# A nanobody on the strands of a DUF5659 domain

The surface this nanobody covers is built mostly from beta strands, with a helix along one side. It belongs to a DUF5659 domain-containing protein from Arcobacteraceae, and it mixes hydrophobic side chains, charges and exposed backbone.

Target sequence: MNNKTTHLINILTQLLDGKKLSSIDIRASNSNQYFCTIKNNGIELIEVIKPNLTNRGYHLERRLNLSDDNLKKAKQYLDKLKGIV

Starting nanobody: QVQLQESGGGLVQAGGSLRLSCTASGRTSGILAMGWFRQAPGKEREFVATVDASTGYTDYADSVKGRFTISRDNAKNTVYLQMNSLKPEDTAVYYCAAVRREGEDSYEEKIYWGQGTQVTVSS

The predicted pose of the binder on its target:
Amino acid sequence: MNNKTTHLINILTQLLDGKKLSSIDIRASNSNQYFCTIKNNGIELIEVIKPNLTNRGYHLERRLNLSDDNLKKAKQYLDKLKGIV
Amino acid sequence: QVQLQESGGGLVQAGGSLRLSCTASGRTSGILAMGWFRQAPGKEREFVATVDASTGYTDYADSVKGRFTISRDNAKNTVYLQMNSLKPEDTAVYYCAAVRREGEDSYEEKIYWGQGTQVTVSS
Repeated sequence: MNNKTTHLINILTQLLDGKKLSSIDIRASNSNQYFCTIKNNGIELIEVIKPNLTNRGYHLERRLNLSDDNLKKAKQYLDKLKGIV
Repeated sequence: QVQLQESGGGLVQAGGSLRLSCTASGRTSGILAMGWFRQAPGKEREFVATVDASTGYTDYADSVKGRFTISRDNAKNTVYLQMNSLKPEDTAVYYCAAVRREGEDSYEEKIYWGQGTQVTVSS
């Protein structure tokens, strides 16, 4: 399992657990590619502007759209990444 | 790359209403979220409201919940801030913000700011 797939599984699992994720403070360019990959697989994310805790700069906070169709797509993609048919 | 133009500011009596507008122009296809911030004299710029460009989901600072409403017109690349029940402490310069994904290969996200519009609430 390569690093990209491992990151996608981790991110998608947290999103399915209802967590809010941001990439701006730590690895904005690396984390952004994974959010783009998730969206390109037809999974809808809610993205809103939040200030950083340090009051300098801003980030996008992301969470999964909780519609039944979107949850089904997200779970199916997670199973695919894990090799579950 | 993105230009933001605010309008709708002015002088209003306490308890009154104003509606701010912000129109995005330029390379707007990559905008992921828009929002409003404000800065009162001698204070730091603070978050007011935000809207997701794709889903329309909104969020607000606690100080404005129930009084302010952010909305978006996708066809015009415009966001609005309806401000009701205005108080003197709402007096500030209000700034429009947009976060855009910059290019497919870089995955960078950049925030753009408008010039700001003054809102003055008199008692």

Residues are numbered sequentially along each chain, not by an antibody scheme. Every structure here is a prediction, and every binding outcome is inferred from those structures without measurement. Each variant is compared with the template, the best design so far, and changes always refer to nanobody residues.

## The loops over the strands

What does Leu32Tyr + Met34Val + Val99Met do to the starting design? It gives a far poorer predicted binder, with no reliable placement on the target. Leu32 and Val99 originally share the target's Leu60, and Val99 also meets its Ile49. Larger side chains may crowd this hydrophobic patch, though the three changes cannot be separated.

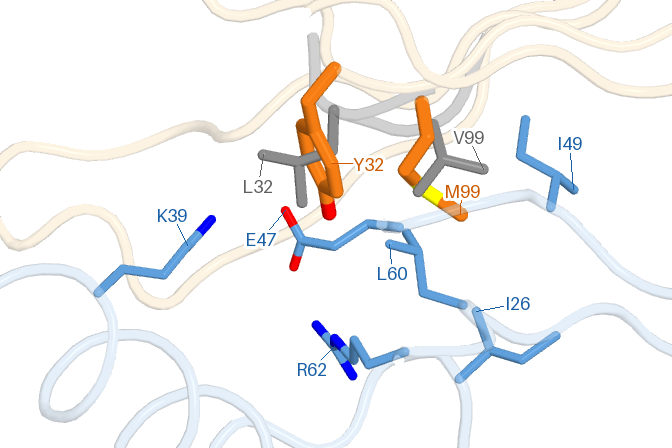
Val99Met and Leu32Tyr near the target's Ile49 and Leu60, with old side chains gray, new ones orange and target residues blue. Here and below, any dashes link polar atoms that lie close in one sampled model; the discussion ignores those that don't recur across predictions.

How does Asp59Arg fare in CDR2? This variant is a far poorer predicted binder, and its position on the target is uncertain. Asp59 forms a salt bridge with the target's Lys50, so arginine probably replaces attraction with repulsion.

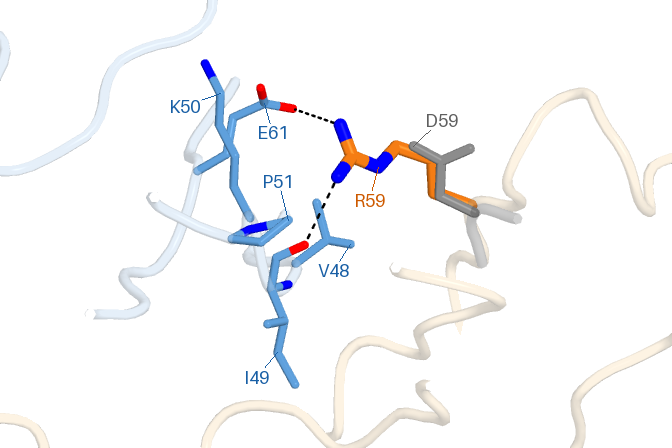
Asp59Arg beside the target's Lys50 and Glu61.

And Asp52Arg + Thr55Lys + Val99Tyr? The result is a far poorer predicted binder that docks unreliably. Asp52 and Thr55 lie by the target's Glu47 and Glu44, where positive charges might seem welcome. However, Asp52 also hydrogen-bonds to Glu47's backbone, a fit that arginine may lose, and tyrosine could crowd Val99's patch.

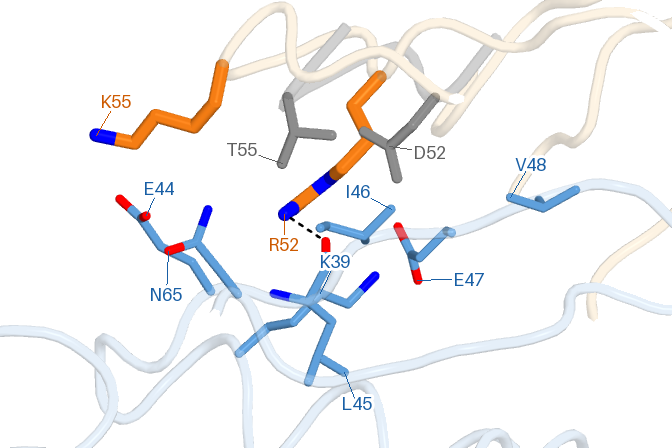
Asp52Arg and Thr55Lys near the target's Glu44, Ile46 and Glu47.

## Polar contacts and the strand edge

What happens with Glu109Trp in CDR3? It is a poorer predicted binder, without a dependable docked structure. Glu109 hydrogen-bonds to the target's Asn32 and forms a salt bridge with its Arg62. Tryptophan's uncharged ring probably cannot replace that pair of polar interactions.

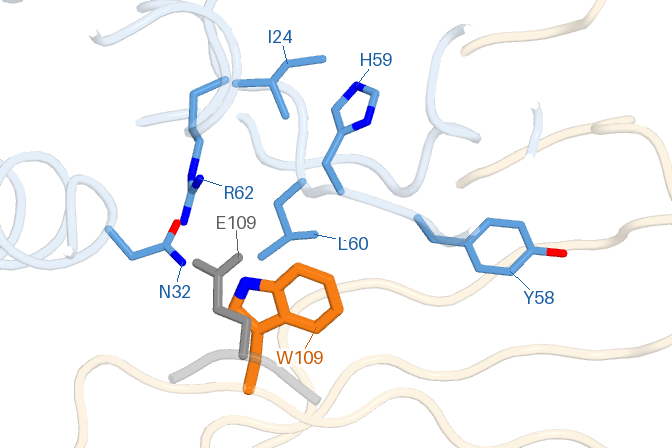
Glu109Trp near the target's Asn32 and Arg62.

Where does Asp59Tyr leave the design? It is a poorer predicted binder. Tyrosine lies against the target's Lys50 and hydrogen-bonds to it, but the salt bridge is gone. Elsewhere, the nanobody's Glu44 pairs with the target's Arg56, while its Arg101 leaves the target's Cys36. Both changes at position 59 suggest that negative charge matters there.

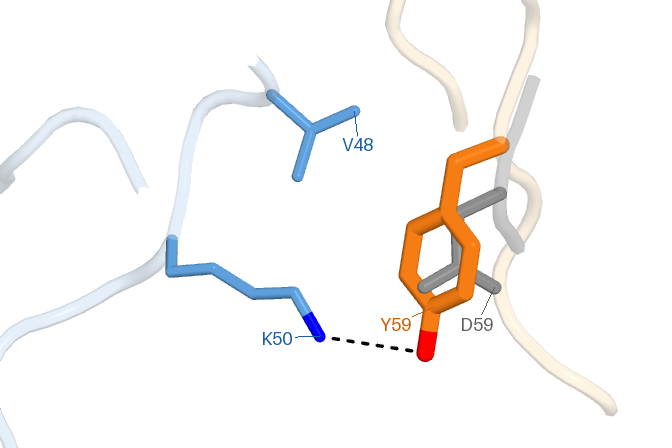
Asp59Tyr beside the target's Val48 and Lys50.

What comes of Leu32Val + Ala33Tyr + Thr50Ala? The variant is a far poorer predicted binder, and no clear binding arrangement emerges. Ala33 nestles against the target's Val48 and Ile49, where tyrosine may not fit. Alanine at 50 also lacks the hydroxyl that threonine can offer Ile49's backbone, and valine may fall short of the target's Leu60.

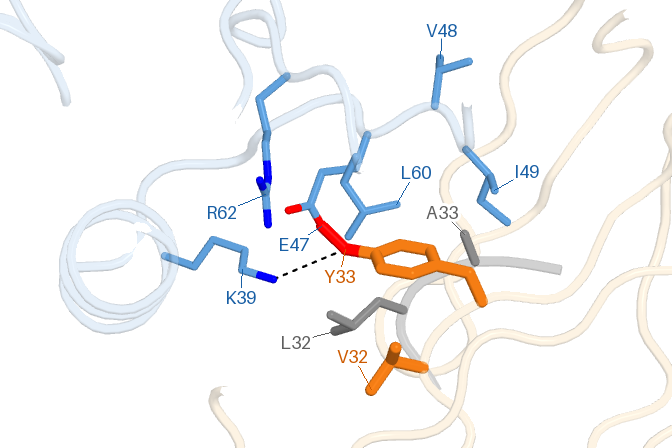
Ala33Tyr and Leu32Val near the target's Val48, Ile49 and Leu60.

How about Asp52Ile + Tyr57Phe + Arg101Trp? This too is a far poorer predicted binder with uncertain docking. The new side chains are more hydrophobic, and they put at risk Asp52's hydrogen bond to the target's Glu47 and Tyr57's to its Arg63. Tryptophan also adds bulk by the target's Cys36, so the cause is unresolved.

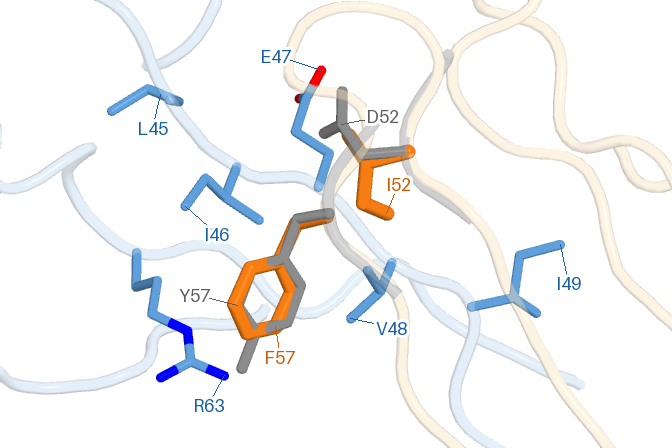
Asp52Ile and Tyr57Phe, laid onto the template's pose, near the target's Ile46, Glu47 and Arg63.

What is the effect of Met34Gly + Thr50Asp + Ile111Glu? It makes a far poorer predicted binder that the model cannot place securely. Thr50 and Ile111 rest on the target's Val48 and Tyr58, respectively, where burying charges would likely be costly. Met34 only grazes the target, but glycine there could loosen the nanobody's core.

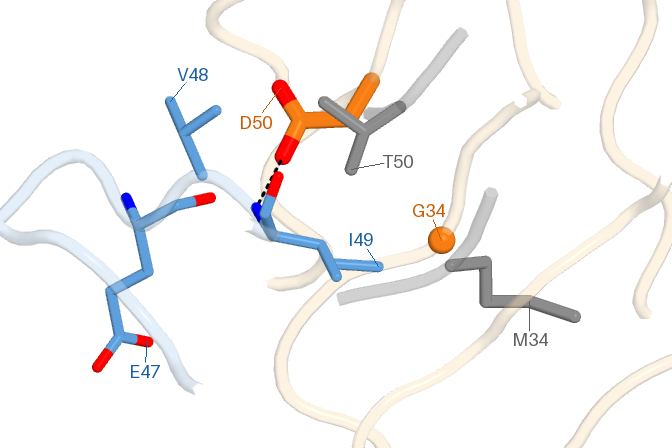
Thr50Asp and Met34Gly near the target's Val48 and Ile49.

## CDR1 and the tip of CDR2

What does Ser54Lys do? It yields a better predicted binder and becomes the template. Serine brushes the target's Glu44, lysine makes no lasting contact, and the framework's Phe47 now meets the target's Lys50. Longer-range attraction to Glu44 is plausible, but the contacts do not establish a cause.

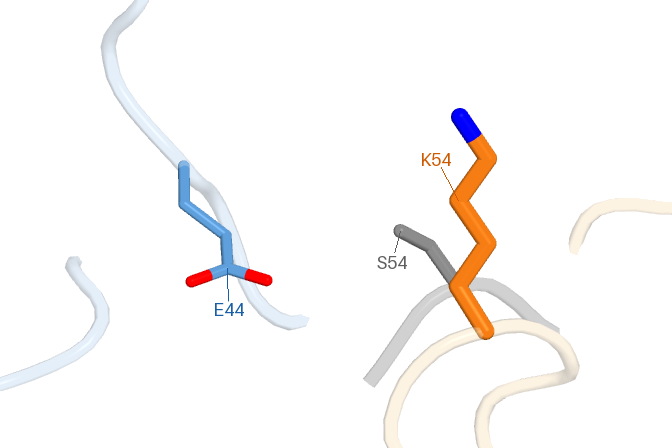
Ser54Lys near the target's Glu44.

With Lys54 in place, how does Ala33Ser + Ala53Trp + Ala98Met compare? It is a better predicted binder, and all three changes carry forward. Ser33 keeps alanine's contacts with the target's Val48 and Ile49 and adds a hydrogen bond to Ile49's backbone. Trp53 has no regular partner, and Met98, like alanine, only skims Ile49. Asp59 also moves away from the target's like-charged Glu61. The new bond is an appealing explanation, though it is not isolated.

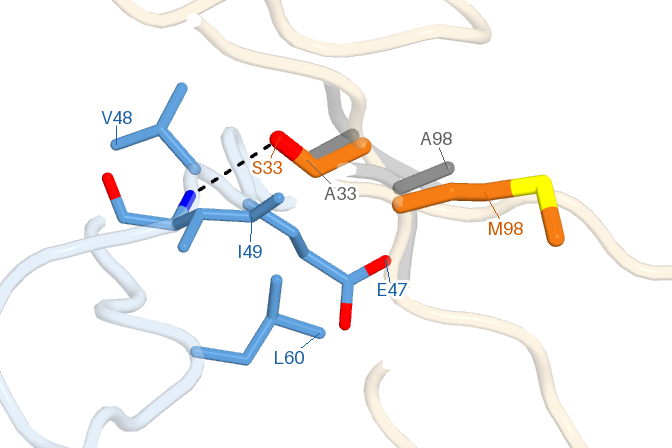
Ala33Ser and Ala98Met near the target's Val48 and Ile49.

What follows from Ser33Val alone? The design becomes a far poorer predicted binder. Valine touches the target's Glu47, Ile49 and Leu60 but loses Val48 and the backbone hydrogen bond. The framework's Phe37 and Phe47 both lose the target's Pro51, and Phe47 loses its Lys50, suggesting that the branched side chain shifts the whole nanobody.

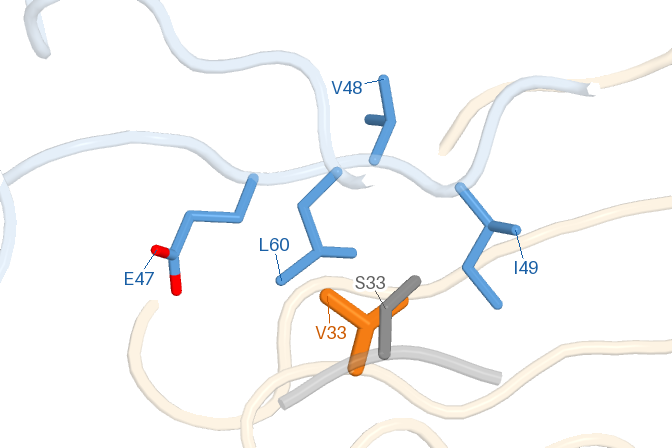
Ser33Val among the target's Glu47, Val48, Ile49 and Leu60.

## The helix side and the strand contacts

How does Tyr107Ile fare in CDR3? It is an equally good predicted binder, near enough, and the template stays. Isoleucine keeps tyrosine's contacts with the target's Asn32, Gln33 and Cys36 and adds its Asn30. The hydrogen bond to Asn32 comes from the nanobody's backbone and survives, so the ring appears dispensable.

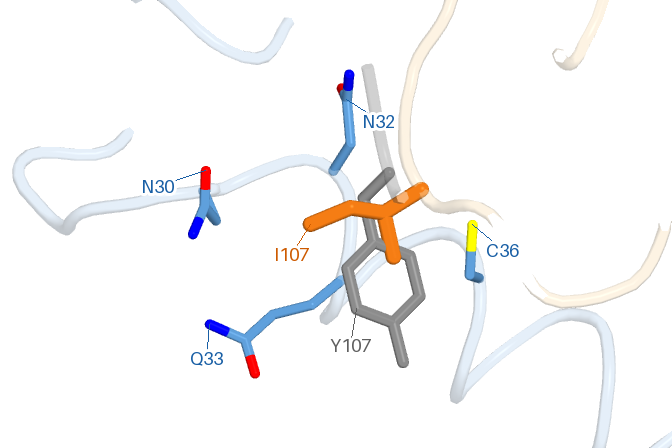
Tyr107Ile beside the target's Asn30, Asn32, Gln33 and Cys36.

And Asp52His + Tyr57Phe + Tyr107Ala? This is a comparable predicted binder and is not adopted. His52 still lies on the target's Ile46 and Glu47, losing both the backbone hydrogen bond and the like-charge pairing, which may offset each other. Phe57 touches the target's Ile46 and Arg63 without a hydrogen bond. Ala107 loses Cys36 and its own bond to Asn32, while Glu109 gains a bond to that target residue. Asp59 again nears the target's Glu61.

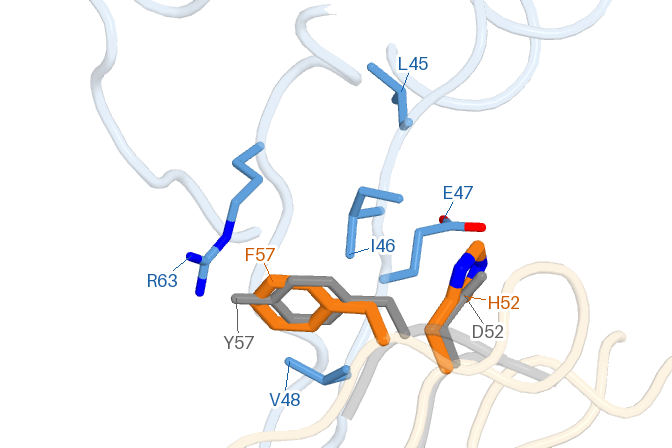
Asp52His and Tyr57Phe near the target's Ile46, Glu47 and Arg63.

What about Ser33Ala + Asp52Ser + Glu108Asp? The combination is a poorer predicted binder. Ala33 loses the hydrogen bond to the target's Ile49. Ser52 bonds to the target's Glu47 backbone but no longer fits snugly against Ile46 and Glu47, and Phe47 loses the target's Lys50. Asp108 adds only a faint contact with the target's Asn32. Any of the losses could contribute.

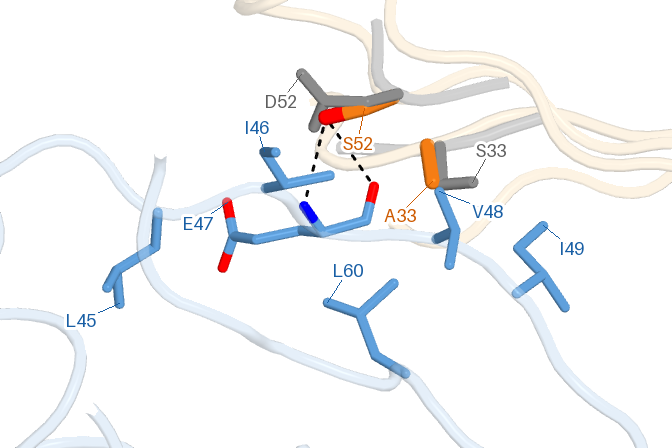
Ser33Ala and Asp52Ser along the target's Ile46 to Ile49.

What does Asp52Pro do by itself? It produces a far poorer predicted binder with no trustworthy docking. Proline cannot reproduce aspartate's bond to the target's Glu47. Since the histidine variant manages without that bond, distortion of CDR2 by proline's rigid ring is a likelier explanation.

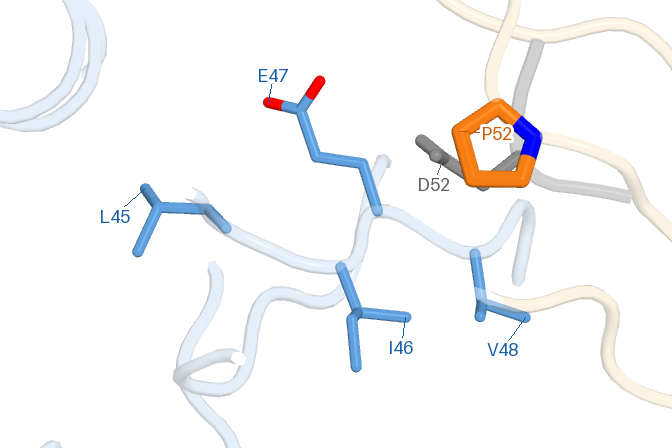
Asp52Pro beside the target's Ile46 and Glu47.

How does Asp52Glu + Tyr57Met + Tyr107Lys turn out? It is a far poorer predicted binder, again of uncertain placement. Glutamate may push its charge closer to the target's Glu47, methionine removes the ring that lies on its Ile46 and Arg63, and lysine brings charge to the helix. Their individual effects are unknown.

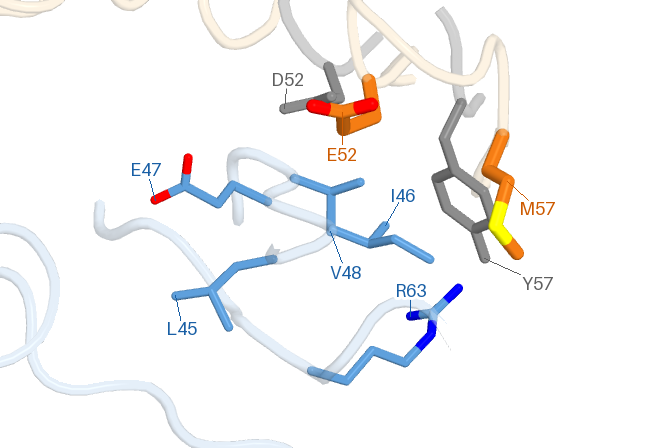
Asp52Glu and Tyr57Met near the target's Ile46, Glu47 and Arg63.

## CDR3 and its neighboring loops

What results from Val99Ile + Glu104Pro + Tyr107Ala? This is a better predicted binder and the new template. Ile99 meets the target's Ile49 and Leu60 as valine does, perhaps filling the space more fully. Pro104, like glutamate, stays clear of the target but may stiffen the loop. Ala107 keeps the target's Asn32 and Gln33 while losing Cys36 and the backbone hydrogen bond. No single change can take the credit.

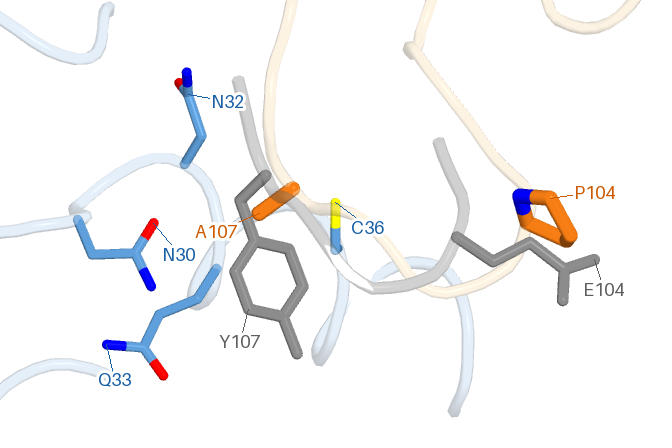
Tyr107Ala and Glu104Pro, with the target's Asn30, Asn32, Gln33 and Cys36.

What if Ser33Ala + Met98Ala + Ile99Val restores three starting residues? The variant is a poorer predicted binder. All three touch the same target residues as before, but the hydrogen bond from position 33 to Ile49 disappears, and Phe37 loses the target's Pro51. This supports the value of the three template residues as a group.

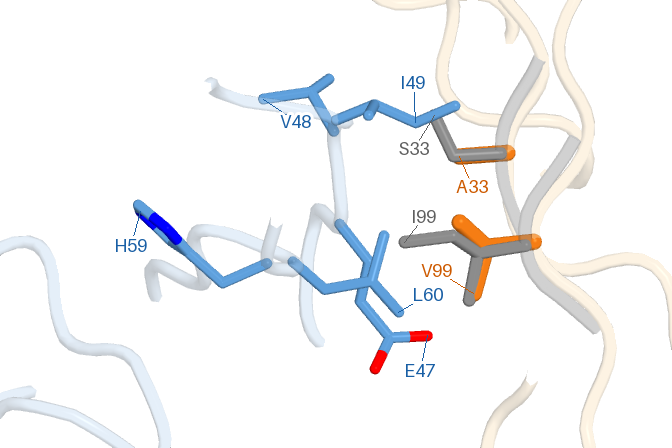
Ser33Ala and Ile99Val near the target's Val48, Ile49 and Leu60.

How does Asp52Lys compare? It is a far poorer predicted binder, for which no settled complex emerges. Although lysine complements the charge of the target's Glu47, its long chain probably cannot reproduce aspartate's close fit against Ile46 and Glu47.

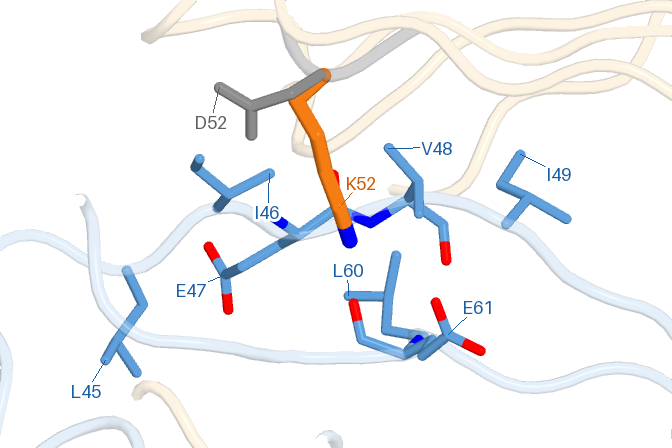
Asp52Lys, laid onto the template's pose, near the target's Ile46 and Glu47.

## What this surface asks of a binder

The best design carries Ala33Ser + Ala53Trp + Ser54Lys + Ala98Met + Val99Ile + Glu104Pro + Tyr107Ala. It is a far better predicted binder than the start, with a confidently modelled interface.

Final nanobody: QVQLQESGGGLVQAGGSLRLSCTASGRTSGILSMGWFRQAPGKEREFVATVDWKTGYTDYADSVKGRFTISRDNAKNTVYLQMNSLKPEDTAVYYCAMIRREGPDSAEEKIYWGQGTQVTVSS

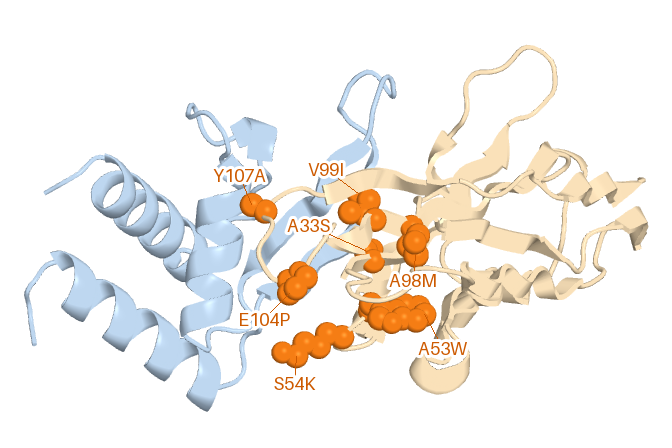
The final complex, with the target pale blue, the nanobody pale orange and side chains that differ from the start as orange spheres.

The predictions favor a close fit along the target's strand from Ile46 to Pro51. Small hydroxyl-bearing residues, Ser33 and Thr50, bond to its Ile49 backbone. Around them, the nanobody's Leu32, Ile99, Ile111, Phe37, Phe47 and Trp113 cover the target's Ile49, Pro51, Tyr58 and Leu60 with hydrophobic side chains.

They also favor acids at nanobody positions 59 and 109, facing the target's Lys50 and Arg62, and Lys54 near its Glu44. Position 52 suits aspartate, and histidine is tolerated in a combination that keeps an aromatic ring at 57. Position 107 accepts tyrosine, isoleucine or alanine against the helix.

The changes to avoid, on these predictions, are valine or probably anything bulkier at 33, proline or long charged side chains at 52, and loss of either salt bridge. An opposite charge nearby is not enough when the side chain does not fit.